# Reading a minibinder's interface with endoribonuclease L-PSP

The starting design is a 78-residue minibinder that lies across helices and nearby loops of its target, an archaeal endoribonuclease L-PSP. All structures and effects on binding here are computed, not measured.

Target sequence: MQEITTDDVPEALGPYSQGIVSGDTVHVSGKTGVDPDTGEAPESVAEQTTQTLANVATVLKAAGTTANAIVTATVYITDMDDYDAVNEAYRSFLSEPYPARTCVEVSRLPAPLDVEITVTAELNDD

Starting binder sequence: SINILELISIAINSGYSDEEIKEGLRSYVRNREPISFEENLRIFAIPIRFYERNDGELPRTRRVVEVAREALAELEAQ

Folding the sequences together gives this model.
């Protein structure tokens, strides 16, 4: 089991790793839309989704894989009325075939923010 | 339709011309319902920063980032 750490995403502020490699699978902890350069998150849900996925992709690259290798994604949002905007930003960032996905509404996310995404990905054999 | 991360990656790897890069990005920003045009301008910058942070030392990445930023600035002026 190998910890993945990069300075190019927000620091883990708690008892968790940014990513963990176990066997051929990369597990990426929930990312939010915090911009690693400013420490702030954008106002819109679509911008937060895109920044969240960029942060996920950064951890995957540090692990030696890419966002194209994502197998599962769990999307947490605070308002289901945002579902279509989240989907469009999500679709714009990923390629087919899309990951298996769950999207659920939760009462709150840290900071507070409006979107959080956790993924698993495979270490590519390509 | 091509997603923005894929478009930028192909441009980095394939030698698209500056005008091809700009046209793809203009089309991307303008054809993004339900996300508003103004919101898409802000979203468009995020994948650019991703490549700058992750591959920004490579000359072709630097060129594509600059061209993409020019397209963004031109769209903002409209």
């Amino acid at each position: 089991m190998q910890e993945i750490t990069t300075d190019d995403v927000p620091e883990a502020l708690g008892p968790y790793s940014q990513g963990i490699v176990s066997g051929d699978t990369v597990h990426v902890s929930g990312k939010t839309g915090v911009d690693p350069d400013t420490g702030e998150a954008p106002e819109s849900v679509a911008e937060q989704t895109t920044q969240t996925l960029a942060n996920v992709a950064t951890v995957l690259k540090a692990a030696g894989t890419t966002a194209n290798a994502i197998v599962t994604a769990t999307v947490y949002i605070t308002d289901m009325d945002d579902y279509d905007a989240v989907n469009e930003a999500y679709r714009s960032f990923l390629s087919e075939p899309y990951p298996a996905r769950t999207c659920v509404e939760v009462s709150r996310l840290p900071a507070p923010l409006d979107v959080e995404i956790t993924v698993t990905a495979e270490l590519n054999d390509d | 339709s091509i997603n923005i991360l894929e478009l930028i990656s192909i441009a980095i790897n394939s030698g698209y011309s500056d005008e091809e890069i700009k046209e793809g990005l203009r089309s991307y920003v303008r054809n993004r319902e339900p996300i508003s045009f103004e919101e898409n301008l802000r979203i468009f910058a995020i994948p650019i920063r991703f490549y700058e942070r992750n591959d920004g030392e490579l000359p072709r990445t630097r060129r594509v980032v600059e061209v993409a930023r020019e397209a963004l600035a031109e769209l903002e002026a409209q």

The binder's N-terminus sits beside target residues S92 to S95, and its loop from R32 to I35 crosses target E88. Along helix 3, binder I43 and I46 rest near target T50, and binder F50 meets target A57 and T58. Binder R49 and R53 form salt bridges with target aspartates, while binder D55 pairs with target K61. Each variant is compared with the current lead, the best design up to that point.

## 1. F50Y and N54Q

Problem: You are considering the F50Y, N54Q variant. Does it bind better or worse than the starting design?

Solution: Better; predicted binding improves, and both replacements carry forward. On helix 3, Y50 still lies against target A57 and T58, and Q54 against target K61. One adds a hydroxyl and the other lengthens an amide side chain, but their unchanged partners neither explain the gain nor show which matters.

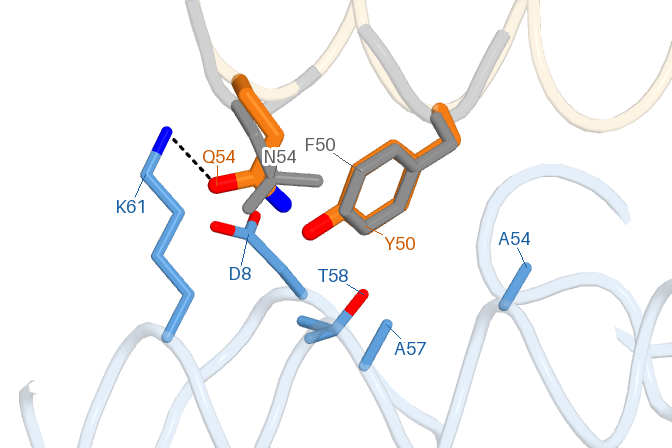
F50Y and N54Q, with old side chains gray, new ones orange, and target D8, A54, A57, T58 and K61 blue. Here and below, any dashes link polar atoms that lie close in one sampled model; a bond that most other predictions lack is treated as absent in the text.

## 2. I4L and R32A

Problem: Does the I4L, R32A variant hold the target more tightly?

Solution: Seemingly not; its modelled grip loosens. In helix 1, L4 keeps the backbone hydrogen bond to target S92. In the loop, A32 still touches target E88 but loses arginine's salt bridge to it and hydrogen bonds to E88 and S92. Those losses are the likelier cause, though the replacements come together.

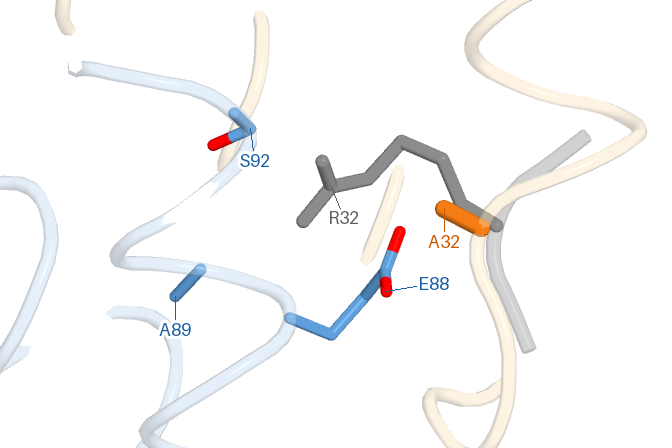
R32A beside target E88, A89 and S92.

## 3. R53Q

Problem: Does R53Q leave binding intact?

Solution: No, it impairs predicted binding. From helix 3, R53 touches target P36 and forms salt bridges with target D8 and D37. Shorter, neutral glutamine finds no lasting partner, suggesting that this acidic patch favors a long, positive side chain.

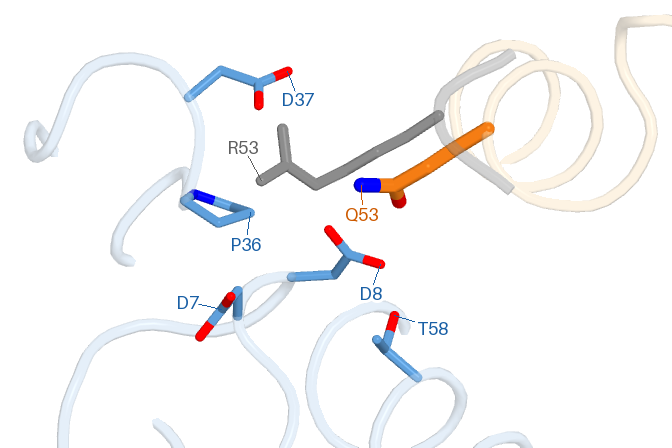
R53Q with target D7, D8, P36, D37 and T58.

## 4. N3P and I35L

Problem: Does combining N3P with I35L help or hurt?

Solution: It hurts, by prediction. Near the N-terminus, proline cannot donate hydrogen bonds, and those N3 makes with target F93 and S95 disappear, as does binder I4's backbone bond to target S92. In the loop, L35 trades target A89 for A85. The disturbed N-terminus is a plausible cause, but this variant cannot separate the effects.

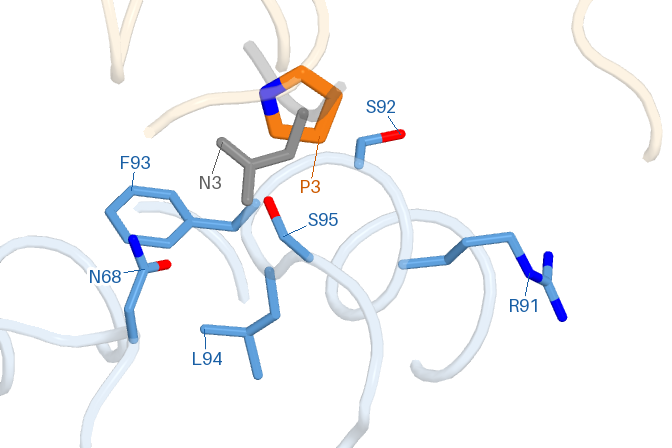
N3P near target N68 and R91 through S95.

## 5. D55E

Problem: If you order the D55E variant, should you expect better or worse binding than the current lead's?

Solution: Far worse; predicted binding drops sharply. D55, on helix 3, forms a salt bridge with target K61. Glutamate keeps the charge and adds just a methylene, yet the variant cannot be reliably placed on the target. Length may matter here, though there are no dependable new contacts to show why.

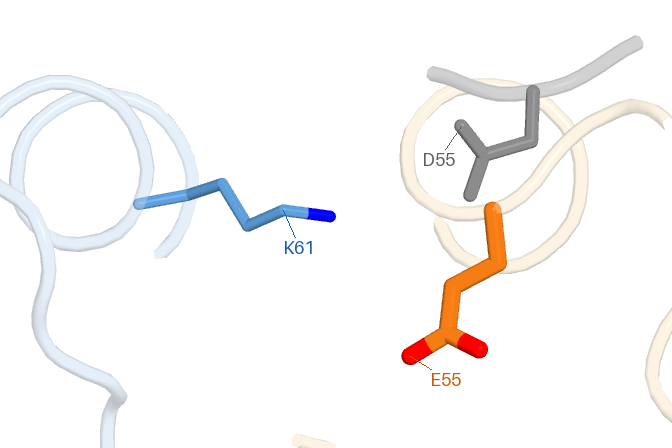
D55E and target K61.

## 6. R49Y

Problem: Does R49Y tighten the binder's hold?

Solution: Apparently not; the computed hold is far weaker, with no trustworthy bound arrangement. R49, on helix 3, pairs with target D35. Tyrosine cannot make that salt bridge, and its bulky, neutral ring may fit poorly beside the acidic loop.

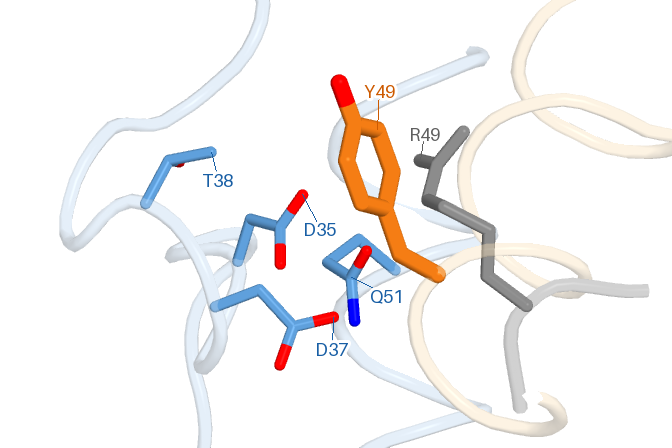
R49Y, overlaid on the earlier design's pose, with target D35, D37, T38 and Q51.

## 7. P47H

Problem: Does binding survive P47H?

Solution: Yes, and it is predicted to improve, making this the current lead. Proline only grazes target T50 and F93, whereas histidine settles against both. Binder Y50 also reaches F93, although binder N3 loses contacts. The larger ring probably fills a gap, and removing proline may also steady helix 3.

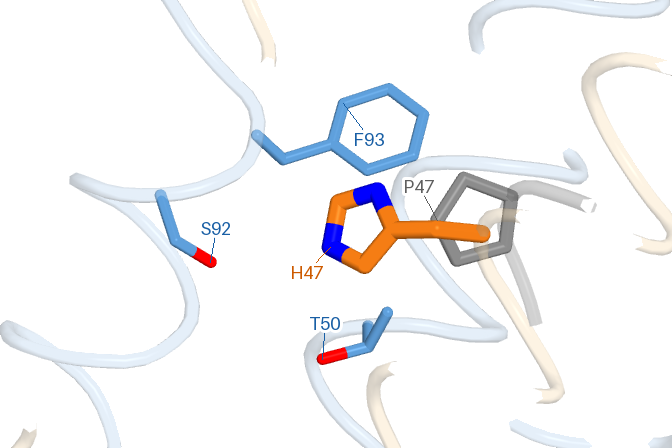
P47H among target T50, S92 and F93.

## 8. E33D and I46V

Problem: Do E33D and I46V together help or hurt?

Solution: They hurt predicted binding. Loop position 33 merely brushes target E88 with either acid. On helix 3, I46 rests against target E47, T50 and Q51, and the smaller valine no longer reaches E47. That shortfall may explain the drop, though E33D cannot be ruled out.

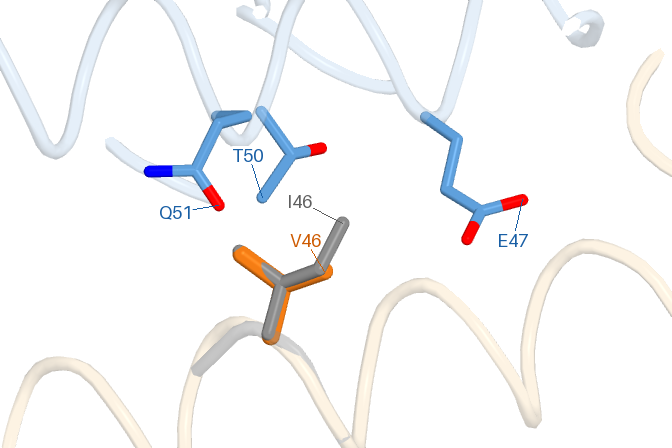
I46V with target E47, T50 and Q51.

## 9. L5F

Problem: You are weighing the L5F variant against the current lead. Does it bind better or worse?

Solution: Neither; predicted binding is about the same, so the current lead stays. In that design, L5 of helix 1 has no consistent target contact. F5 touches target F93 and makes a backbone hydrogen bond with target S92, while binder S1 loses its bond to target S95. These changes may cancel.

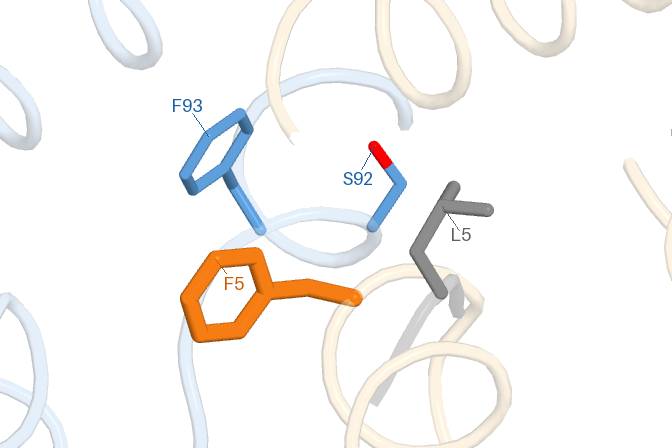
L5F near target S92 and F93, with the old binder overlaid on the new pose.

## 10. R49K

Problem: Does the R49K variant grip more firmly?

Solution: Seemingly not; its predicted grip stays similar, and R49 is retained. The arginine now only skims target D35, while lysine forms salt bridges with target D35 and D37. Binder Q54 meanwhile stops leaning on target K61. Either positive residue seems acceptable, and extra salt bridges need not bring a gain.

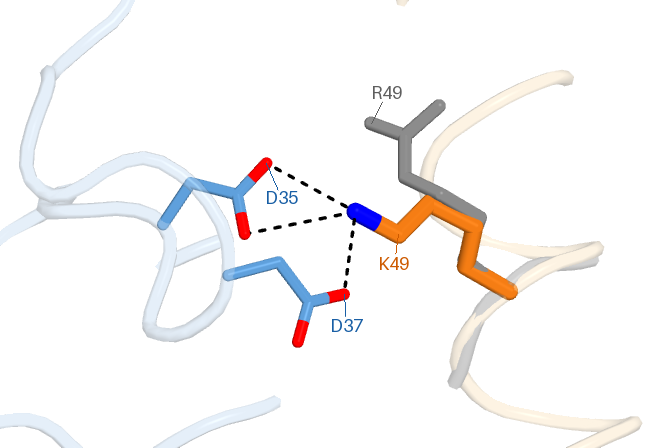
R49K facing target D35 and D37.

## 11. I46D and R53Q

Problem: Is binding preserved with I46D and R53Q?

Solution: No, predicted binding is severely impaired, and no reliable complex emerges. R53Q, already harmful alone, removes the charge that pairs with target D8 and D37. I46D puts an acid where isoleucine meets target E47, so repulsion and lost hydrophobic contact plausibly deepen the damage.

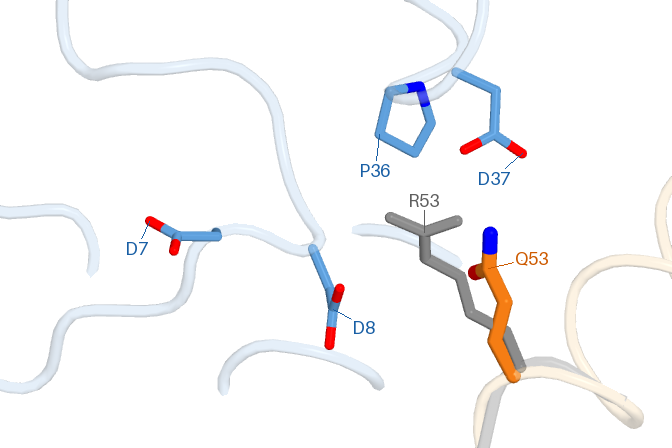
R53Q, overlaid on the earlier design's pose, with target D7, D8, P36 and D37.

## 12. N3S, L5F and P34E

Problem: Do N3S, L5F and P34E help or hurt as a set?

Solution: They help predicted binding, and all three carry forward. N3 only brushes target S92, but S3 rests on it and hydrogen bonds to the backbone of target L94. F5 meets target A67 and F93, and binder I4 and F5 both gain backbone bonds to S92. In the loop, E34 trades target A85 for E88, adding a backbone hydrogen bond, but sits near the like-charged target D84. The new hydrogen bonds may outweigh that repulsion; no single replacement can take the credit.

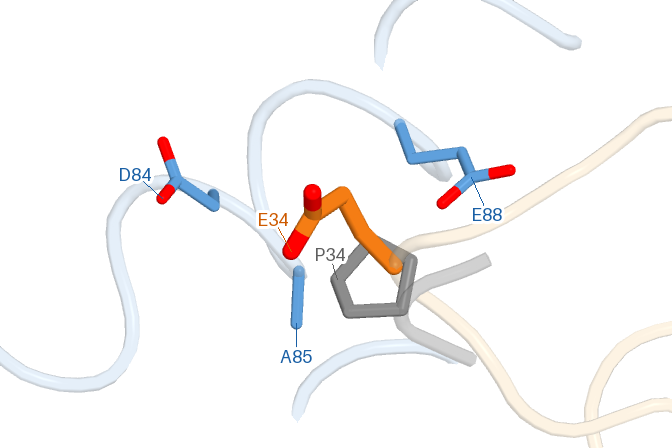
P34E beside target D84, A85 and E88.

## 13. I35L

Problem: Suppose you order I35L alone. Does it bind better or worse than the current lead?

Solution: Better; computed binding improves, and L35 is kept. This loop residue still touches target A46, A85 and E88, but gives up A89 and a backbone bond to E88. Binder E39 newly meets A46. Leucine's different branching may fit better, though the contacts do not clearly explain it. The result casts suspicion on N3P in variant 4, although the surrounding sequence differs.

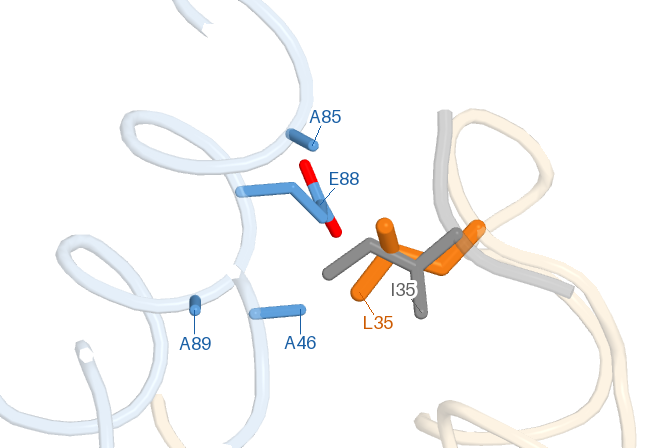
I35L among target A46, A85, E88 and A89.

## 14. R32D

Problem: Does the R32D variant cling more tightly?

Solution: It seems not; the modelled grip loosens greatly. R32 forms a salt bridge with target E88, despite lying near target R91. Aspartate instead sets a negative charge against E88, and binder E39 loses its hydrogen bond to target S44. Turning attraction into repulsion is the likely cause, consistent with the milder loss in the variant carrying R32A.

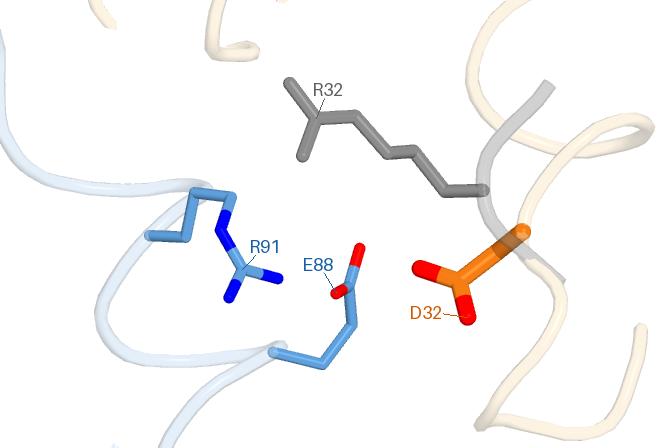
R32D with target E88 and R91.

## 15. I46W, Y50K and D55L

Problem: Do I46W, Y50K and D55L leave binding intact?

Solution: No, predicted binding suffers badly, and the binder's placement becomes uncertain. All three lie on helix 3. Tryptophan may crowd target E47, T50 and Q51. Lysine replaces the ring covering target A54, A57, T58 and F93, and leucine cannot form the salt bridge to target K61. Any of these could contribute.

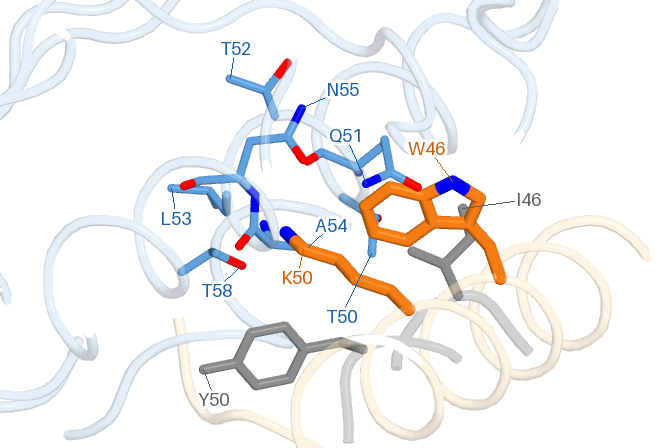
Y50K and I46W, overlaid on the earlier design's pose, with target T50 through N55 and T58.

## 16. F5L and I10E

Problem: Does pairing F5L with I10E help or hurt?

Solution: It helps, according to the prediction, and both helix 1 replacements are kept. L5 retains the backbone bond to target S92 and the contact with target F93, but loses target A67. Position 10 has no stable target partner before or after, so the contacts leave this gain unexplained.

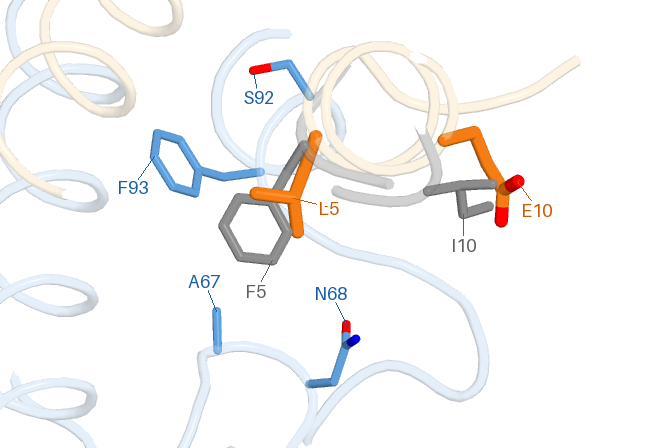
F5L and I10E with target A67, N68, S92 and F93.

## The resulting design and what the target favors

Variant 16 is the overall best, with far better predicted binding than the start. It carries N3S, I10E, P34E, I35L, P47H, F50Y and N54Q.

Final binder sequence: SISILELISEAINSGYSDEEIKEGLRSYVRNREELSFEENLRIFAIHIRYYERQDGELPRTRRVVEVAREALAELEAQ

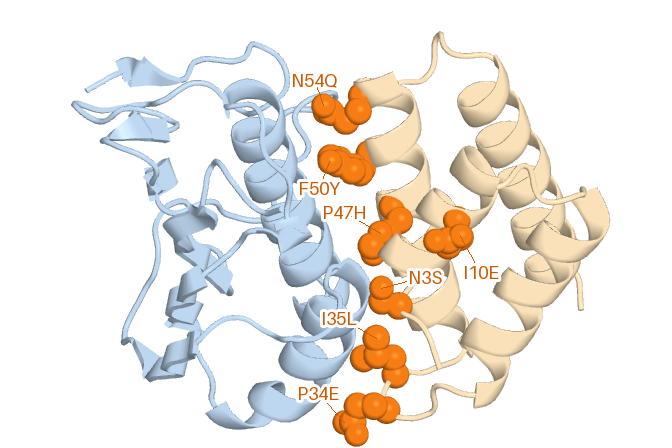
The final complex, with the target pale blue, the binder pale orange and side chains that differ from the start as orange spheres.

At the binder's N-terminus, the predictions favor hydrogen bonds to the target backbone at S92 and L94, supplied by S3, I4 and L5. Either leucine or phenylalanine at position 5 can meet target F93. In the binder's loop, they favor arginine at 32 facing target E88 and leucine at 35 against target A46 and A85.

On helix 3, the favored designs keep hydrophobic I46, alongside the untested I43, over target E47 and T50. They place the rings of H47 and Y50 against target F93, with Q54 beside target T58 and K61. Their charges complement the target's: arginine or lysine at 49 near D35, arginine at 53 for D8 and D37, and aspartate at 55 for K61.

The predictions argue against aspartate at binder position 32, tyrosine at 49, glutamine at 53 and even the conservative glutamate at 55. Proline at 3, alanine at 32, lysine at 50, leucine at 55 and smaller, acidic or bulky residues at 46 also look unfavorable, though that evidence comes only from combined replacements.